Researcher: How does a nanobody grip a surface that mixes greasy helix side chains with charged groups and exposed backbone? The site is on a DUF1330 domain-containing protein from Polyangia.

The target sequence is: MGAEGRQHVLLVGLQVTDEASYARYRAGMMPILLSHGGAFGHDFVVARVLKGDERINRVFTLLFPDRAARERFFADPQYRAVRAELFEPAVAATFILGELEATAG

The starting nanobody is: QVQLQESGGGLVQAGGSLRLSCAASGYSISNFTLGWYRQAPGKEREFVAAIDTNRITAYADSVKGRFTISRDNAKNTVYLQMNSLKPEDTAVYYCAAQHVRRPGSFYWGQGTQVTVSS

The predicted pose of the binder on its target:
Amino acid sequence: MGAEGRQHVLLVGLQVTDEASYARYRAGMMPILLSHGGAFGHDFVVARVLKGDERINRVFTLLFPDRAARERFFADPQYRAVRAELFEPAVAATFILGELEATAG
Amino acid sequence: QVQLQESGGGLVQAGGSLRLSCAASGYSISNFTLGWYRQAPGKEREFVAAIDTNRITAYADSVKGRFTISRDNAKNTVYLQMNSLKPEDTAVYYCAAQHVRRPGSFYWGQGTQVTVSS
Repeated sequence: MGAEGRQHVLLVGLQVTDEASYARYRAGMMPILLSHGGAFGHDFVVARVLKGDERINRVFTLLFPDRAARERFFADPQYRAVRAELFEPAVAATFILGELEATAG
Repeated sequence: QVQLQESGGGLVQAGGSLRLSCAASGYSISNFTLGWYRQAPGKEREFVAAIDTNRITAYADSVKGRFTISRDNAKNTVYLQMNSLKPEDTAVYYCAAQHVRRPGSFYWGQGTQVTVSS
């Protein structure tokens, strides 16, 4: 029985170059993410890229109730401030790999 | 529906420690981001700590280094270890849970009182 709820999911890859600043970013952004109904799904440190862009060393999913919530989160001035201070110095490349959709089973 | 019940609150002198527990029932917490919020009289509820399904944690600046959130999925329980307590930590502490696959669904416990005396 596949009556799963749908939600808006982003798949993101990063080239993290400053682990300490990235960790502070994660701590600072999490309450803002939660306030918009968002959450991290899976979150991986990439040991080795087998195919694709070799700069990627972290891959995760961000989950939102819908696209409007995602848009509000990324536009939130508090989030943008945390991103500018902590994320941008820590991350050399950002790859928004796609929006994801649950498949019916 | 997940139901959340906090315990472990009480009266403690400044500098002391308490450990809060939040037992969940109805659903496994393995698919939830879990958190603690607090509300002092006459103030808005404020974020204290959260732990996601990957065990990444976040803390309010006012509690960093003193509080530690953890989760035990097998016991369906989330914890808040509170050390070096200050009178300004006095509040009702609420456990909160948000389902990863239904991020708009936010569940709250009834709260537990923490009172820190000078």

Modeller: It has to cover the nonpolar patches while giving buried polar groups a partner. The structures and outcomes here are all computed predictions, plausible but unchecked by measurement. Numbering runs sequentially along each chain.

Researcher: What does I56V+R102E+P103V do to the nanobody?

Modeller: In CDR2, I56 rests on target R26 and M30. In CDR3, R102 grazes target Q7, and P103 lies against target L63, F64 and P65. Predicted affinity rises sharply, making this the parent sequence. V56 and E102 keep the old contacts, while V103 adds target Q7. Valine may fit that patch better, though this design cannot separate the mutations.

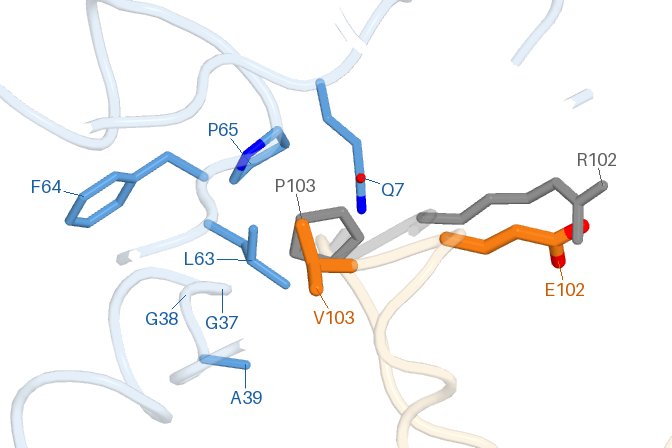
P103V and R102E near target Q7, L63, F64 and P65, with old side chains gray, new ones orange and target residues blue. Here and below, any dashes link polar atoms that lie close in one sampled model; some don't hold up in repeat predictions, and the text doesn't count them.

Researcher: And V100I+E102R, which puts the arginine back?

Modeller: Binder V100 makes a backbone hydrogen bond to target Q7, which E102 only brushes. Predicted affinity rises, and both mutations are carried forward. Their contacts hardly change, but binder V103 gains a backbone bond to Q7, and binder Q98 moves its bond from the backbone of target G37 to G38. The loop may be better seated.

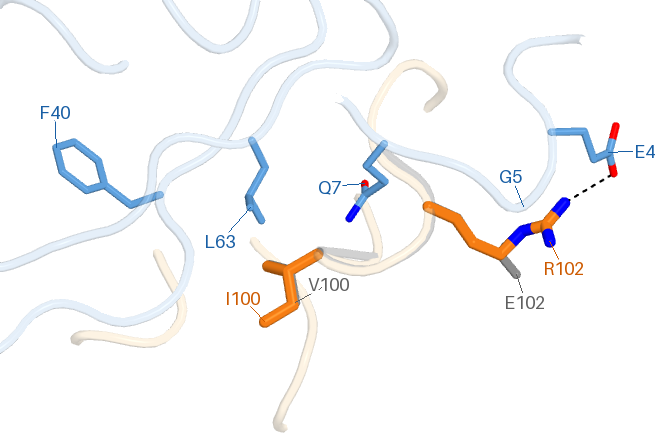
V100I and E102R beside target E4, Q7 and L63.

Researcher: What about T33D+D52S+N54G?

Modeller: Binder T33, in CDR1, touches target L34. In CDR2, D52 forms a salt bridge with target R26, and N54 bonds to the backbone of target G41. Predicted affinity falls steeply, and no reliable pose emerges. Removing both polar anchors while putting a charge beside leucine is a plausible cause.

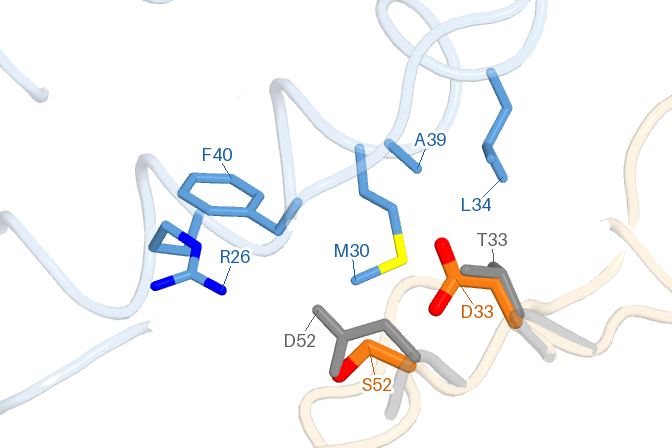
D52S and T33D laid onto the parent's pose, near target R26, M30 and L34.

Researcher: How does N54D+V103I fare?

Modeller: Binder N54 has its bond to target G41, and V103 bonds to target Q7 while covering L63, F64 and P65. There is a large fall in predicted affinity. D54 bonds instead to the backbone of target D43, bringing like charges together, and I103 loses the Q7 bond. Both could contribute.

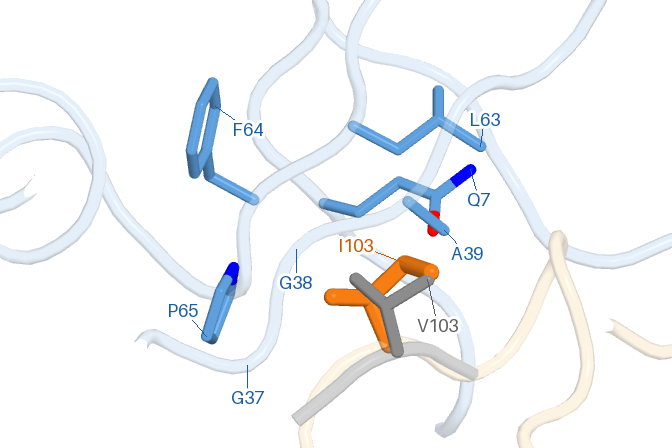
V103I among target Q7, L63, F64 and P65.

Researcher: What happens with V103A+F106P?

Modeller: Binder V103 occupies that same patch, and F106, also in CDR3, leans on target L34. Predicted affinity falls a long way. A103 keeps valine's partners, but P106 has no lasting contact, and binder T33 and N54 lose theirs. Smaller side chains probably leave the nonpolar surface poorly covered.

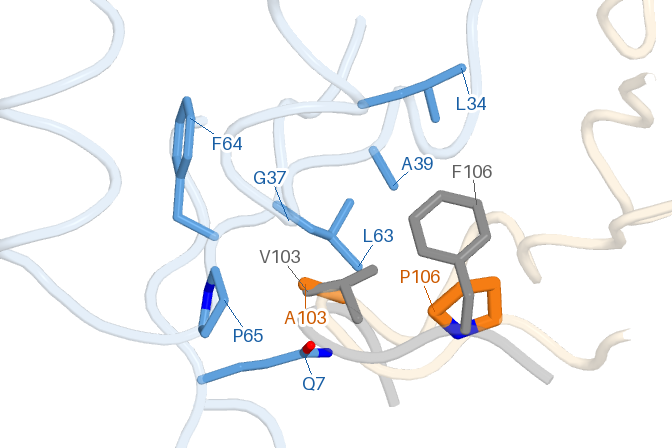
V103A and F106P with target L34, L63, F64 and P65.

Researcher: Suppose the side chains grow, with D52E+N54Q+V103I?

Modeller: The parent's D52, N54 and V103 engage target R26, G41 and the L63 patch, respectively. Predicted affinity falls heavily, and the nanobody docks differently. E52 meets target L34, Q54 finds no steady partner, and I103 moves to target V9 and A102. The original arrangement may depend on side-chain length as well as chemistry.

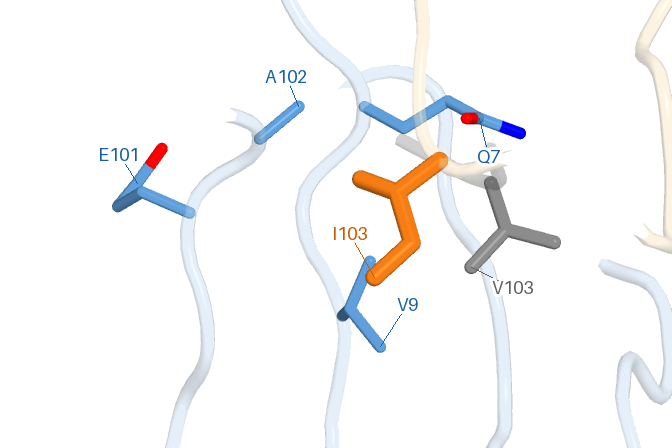
V103I near target Q7, V9 and A102, with the old binder laid onto the new pose.

Researcher: What does V103P do alone?

Modeller: Binder V103 offers both a backbone bond to target Q7 and nonpolar packing. With proline back, predicted affinity falls sharply. P103 still touches target Q7, F64 and P65, but loses L63 and the bond. Proline has no backbone NH to donate, which may explain this and suggests that P103V drove much of the first gain.

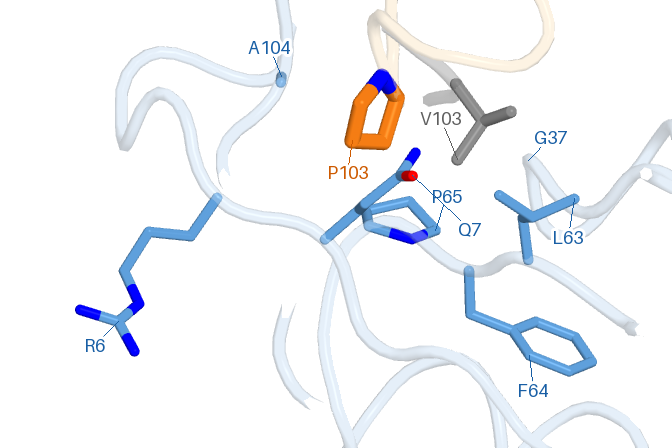
V103P beside target Q7, L63, F64 and P65.

Researcher: And V56I+R101L?

Modeller: Binder V56 sits on target R26 and M30, while R101 in CDR3 skims target Q7. The fall in predicted affinity is large. I56 adds target A27, and L101 reaches target H42 and bonds to Q7. However, the pose shifts, and binder N54 and I100 lose their hydrogen bonds, so the new contacts seem to come at the expense of better ones.

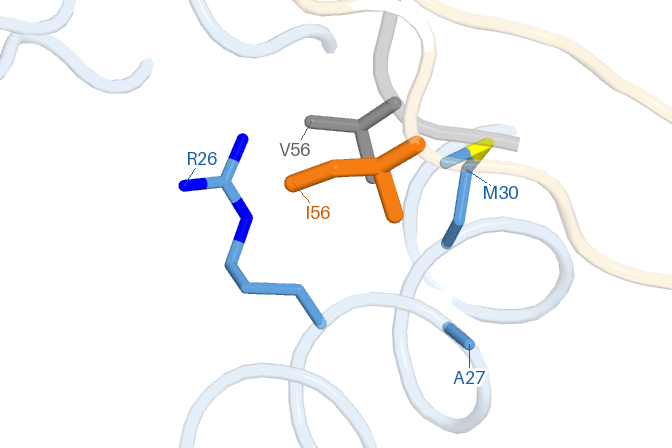
V56I against target R26, A27 and M30.

Researcher: What is V103I like by itself?

Modeller: Binder V103 bonds to target Q7 and nestles against L63, F64 and P65. Predicted affinity falls, though less than in the combinations containing this mutation. I103 keeps the packing but loses the bond, perhaps because its extra carbon displaces the backbone. The accompanying CDR2 mutations therefore probably carried costs of their own.

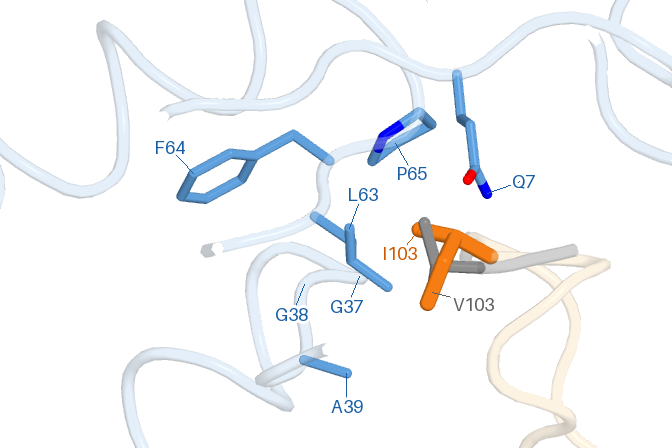
V103I with target Q7, G37, L63 and F64.

Researcher: What about R101T+G104S?

Modeller: Binder R101 lightly touches target Q7, and binder G104 in CDR3 pairs backbone to backbone with target G37. Predicted affinity falls far, with no dependable pose. Glycine may allow a loop shape that serine resists, but either mutation could be responsible.

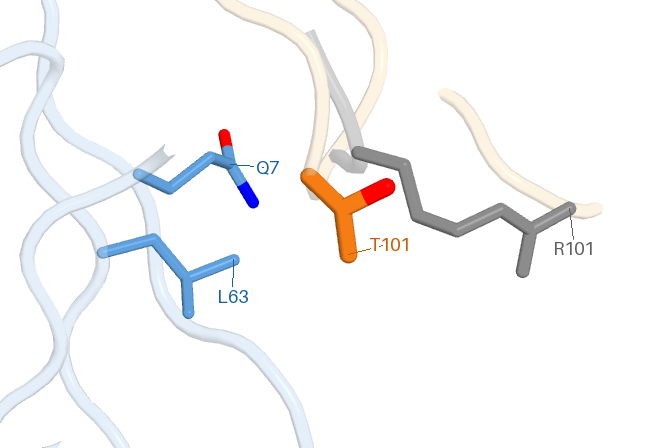
R101T laid onto the parent's pose, near target Q7 and L63.

Researcher: How about D52E+R102D+F106K?

Modeller: Binder D52 pairs with target R26, R102 is at the edge of target Q7, and F106 covers target L34. Again predicted affinity falls steeply, and the placement is too uncertain to read contacts. A longer acid may strain the salt bridge, and lysine is a poor substitute for a ring against leucine.

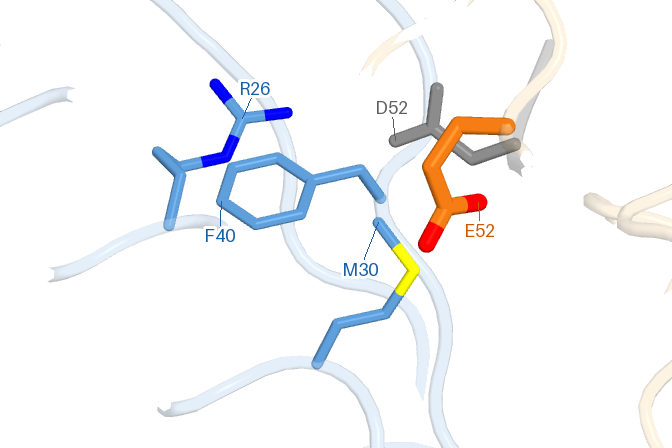
D52E laid onto the parent's pose, beside target R26, M30 and F40.

Researcher: What does Q98M do?

Modeller: Binder Q98, in CDR3, hydrogen bonds to the backbone of target G38. Predicted affinity rises, and this design becomes the parent sequence. M98 gives up the bond and lies against target G37. A flexible nonpolar chain may suit the flat glycine surface and cost less to remove from water than an amide.

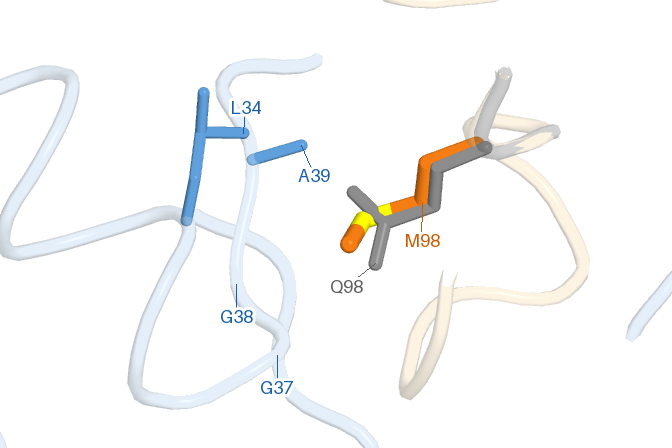
Q98M near target L34, G37 and G38.

Researcher: And T53I+I100V+R101F?

Modeller: Binder T53, in CDR2, grazes target F40 and G41, and I100 bonds to target Q7 and touches L63. In this parent, R101 pairs with the backbone of target G105. Predicted affinity falls, and the pose changes. I53 has no consistent contact, V100 loses the Q7 bond, and F101 lies on target G41 and H42. The ring may draw the loop away from its earlier partners.

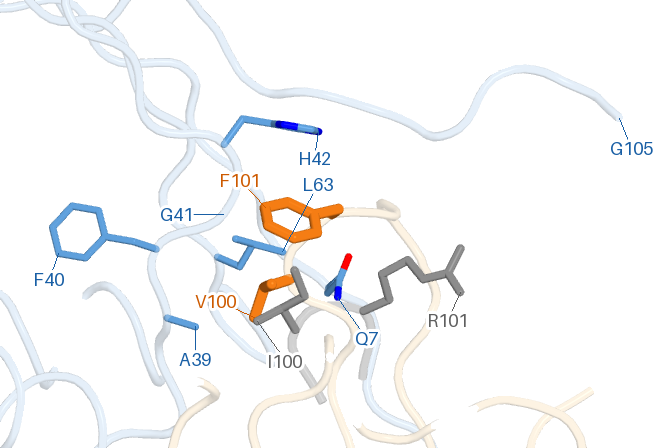
I100V and R101F with target Q7, G41, H42 and G105.

Researcher: What if the charge is kept, with R101K?

Modeller: Binder R101 both bonds to target G105 and rests against it. Predicted affinity is essentially unchanged, so the parent keeps arginine. K101 holds the packing without the bond, and binder M98 picks up target L34. Either long, basic side chain seems acceptable.

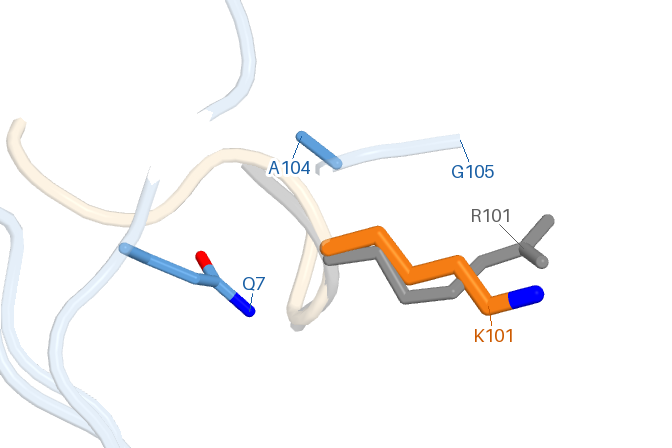
R101K beside target Q7, A104 and G105.

Researcher: How does V56P fare?

Modeller: Binder V56 spans target R26 and M30. A large fall in predicted affinity follows, with a different docking in which P56 retains only M30. Proline probably distorts the part of CDR2 that faces the helix.

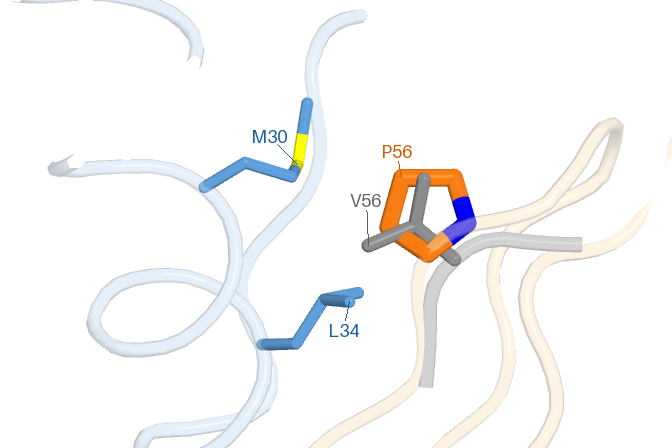
V56P near target M30 and L34, with the old binder laid onto the new pose.

Researcher: What about V56I+I100V+R101F?

Modeller: Binder V56 contacts target R26 and M30, I100 holds target Q7 and L63, and R101 holds target G105. Predicted affinity falls sharply. I56 keeps the same partners, V100 makes only glancing contacts, and F101 bonds to Q7 but leaves G105. The shared CDR3 pair again seems to loosen the loop, though the contacts don't explain why this fall is larger.

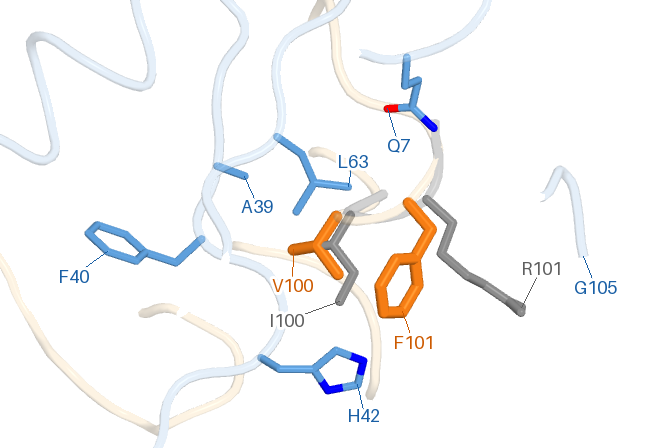
R101F and I100V with target Q7, L63 and G105.

Researcher: And I100P+V103I+G104E?

Modeller: Binder I100 and V103 both bond to target Q7, and binder G104 bonds to target G37. Predicted affinity falls heavily, leaving no trustworthy pose. V103I is already unfavorable alone, and the other mutations may disturb the backbone geometry those bonds need.

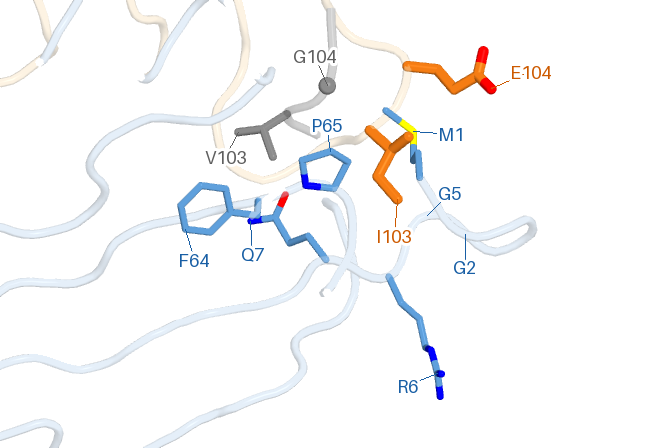
V103I and G104E laid onto the parent's pose, near target Q7, F64 and P65.

Researcher: What does R102I do?

Modeller: In this parent, binder R102 lies against target M1 and A104 and makes a backbone bond to Q7. Predicted affinity falls. The nanobody adopts another pose, where I102 has no stable contact. Arginine's reach may help gather the target's two ends.

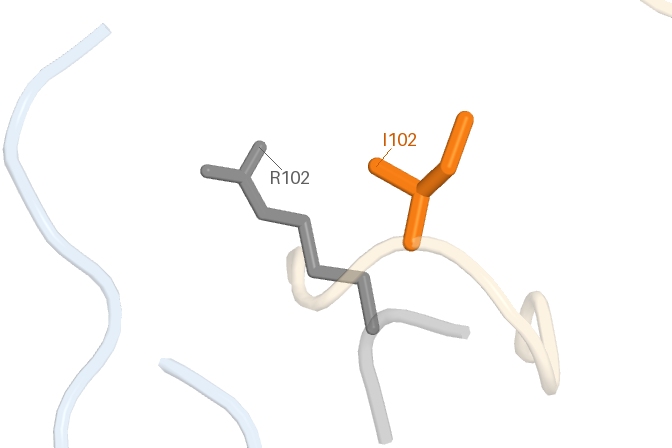
R102I with the old binder laid onto the new pose, and no target residue close enough to draw.

Researcher: Which design comes out best overall?

Modeller: The one carrying I56V+Q98M+V100I+P103V. Its predicted affinity is far above that of the start, and its modelled interface is confident.

Its sequence is: QVQLQESGGGLVQAGGSLRLSCAASGYSISNFTLGWYRQAPGKEREFVAAIDTNRVTAYADSVKGRFTISRDNAKNTVYLQMNSLKPEDTAVYYCAAMHIRRVGSFYWGQGTQVTVSS

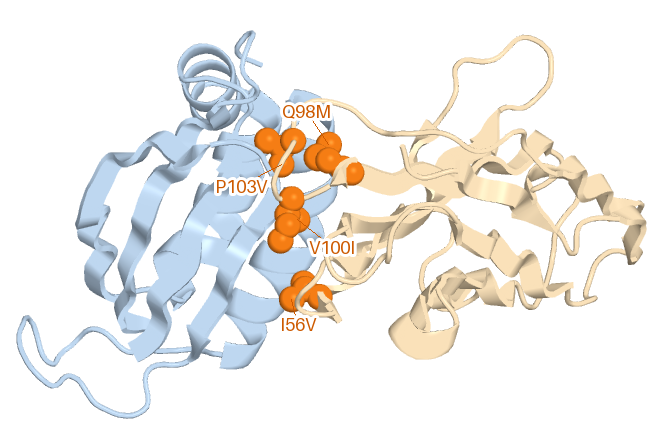
The whole final complex, with the target pale blue, the binder pale orange and side chains that differ from the start as orange spheres.

Researcher: So what does this target want from a binder?

Modeller: The predictions favor nonpolar cover for the target's helix: binder V56 and A58 on M30, F47 on P31, and T33 and F106 on L34. Beside these they favor short polar side chains, with binder D52 pairing with target R26 and neutral N54 bonding to target G41, although those two were only changed in combinations.

In the binder's CDR3, they favor methionine at 98 against target G37, isoleucine at 100, a long basic residue at 101, arginine at 102 and glycine at 104. Position 103 is the best supported: valine covers target L63, F64 and P65 while its backbone joins those of binder 100 and 102 in bonding to target Q7.

The predictions argue against proline at binder 56 or 103, and isoleucine at 102 or 103. Less certainly, they disfavor an acid near target D43, longer side chains at binder 52 and 54, and large hydrophobic residues at binder 101.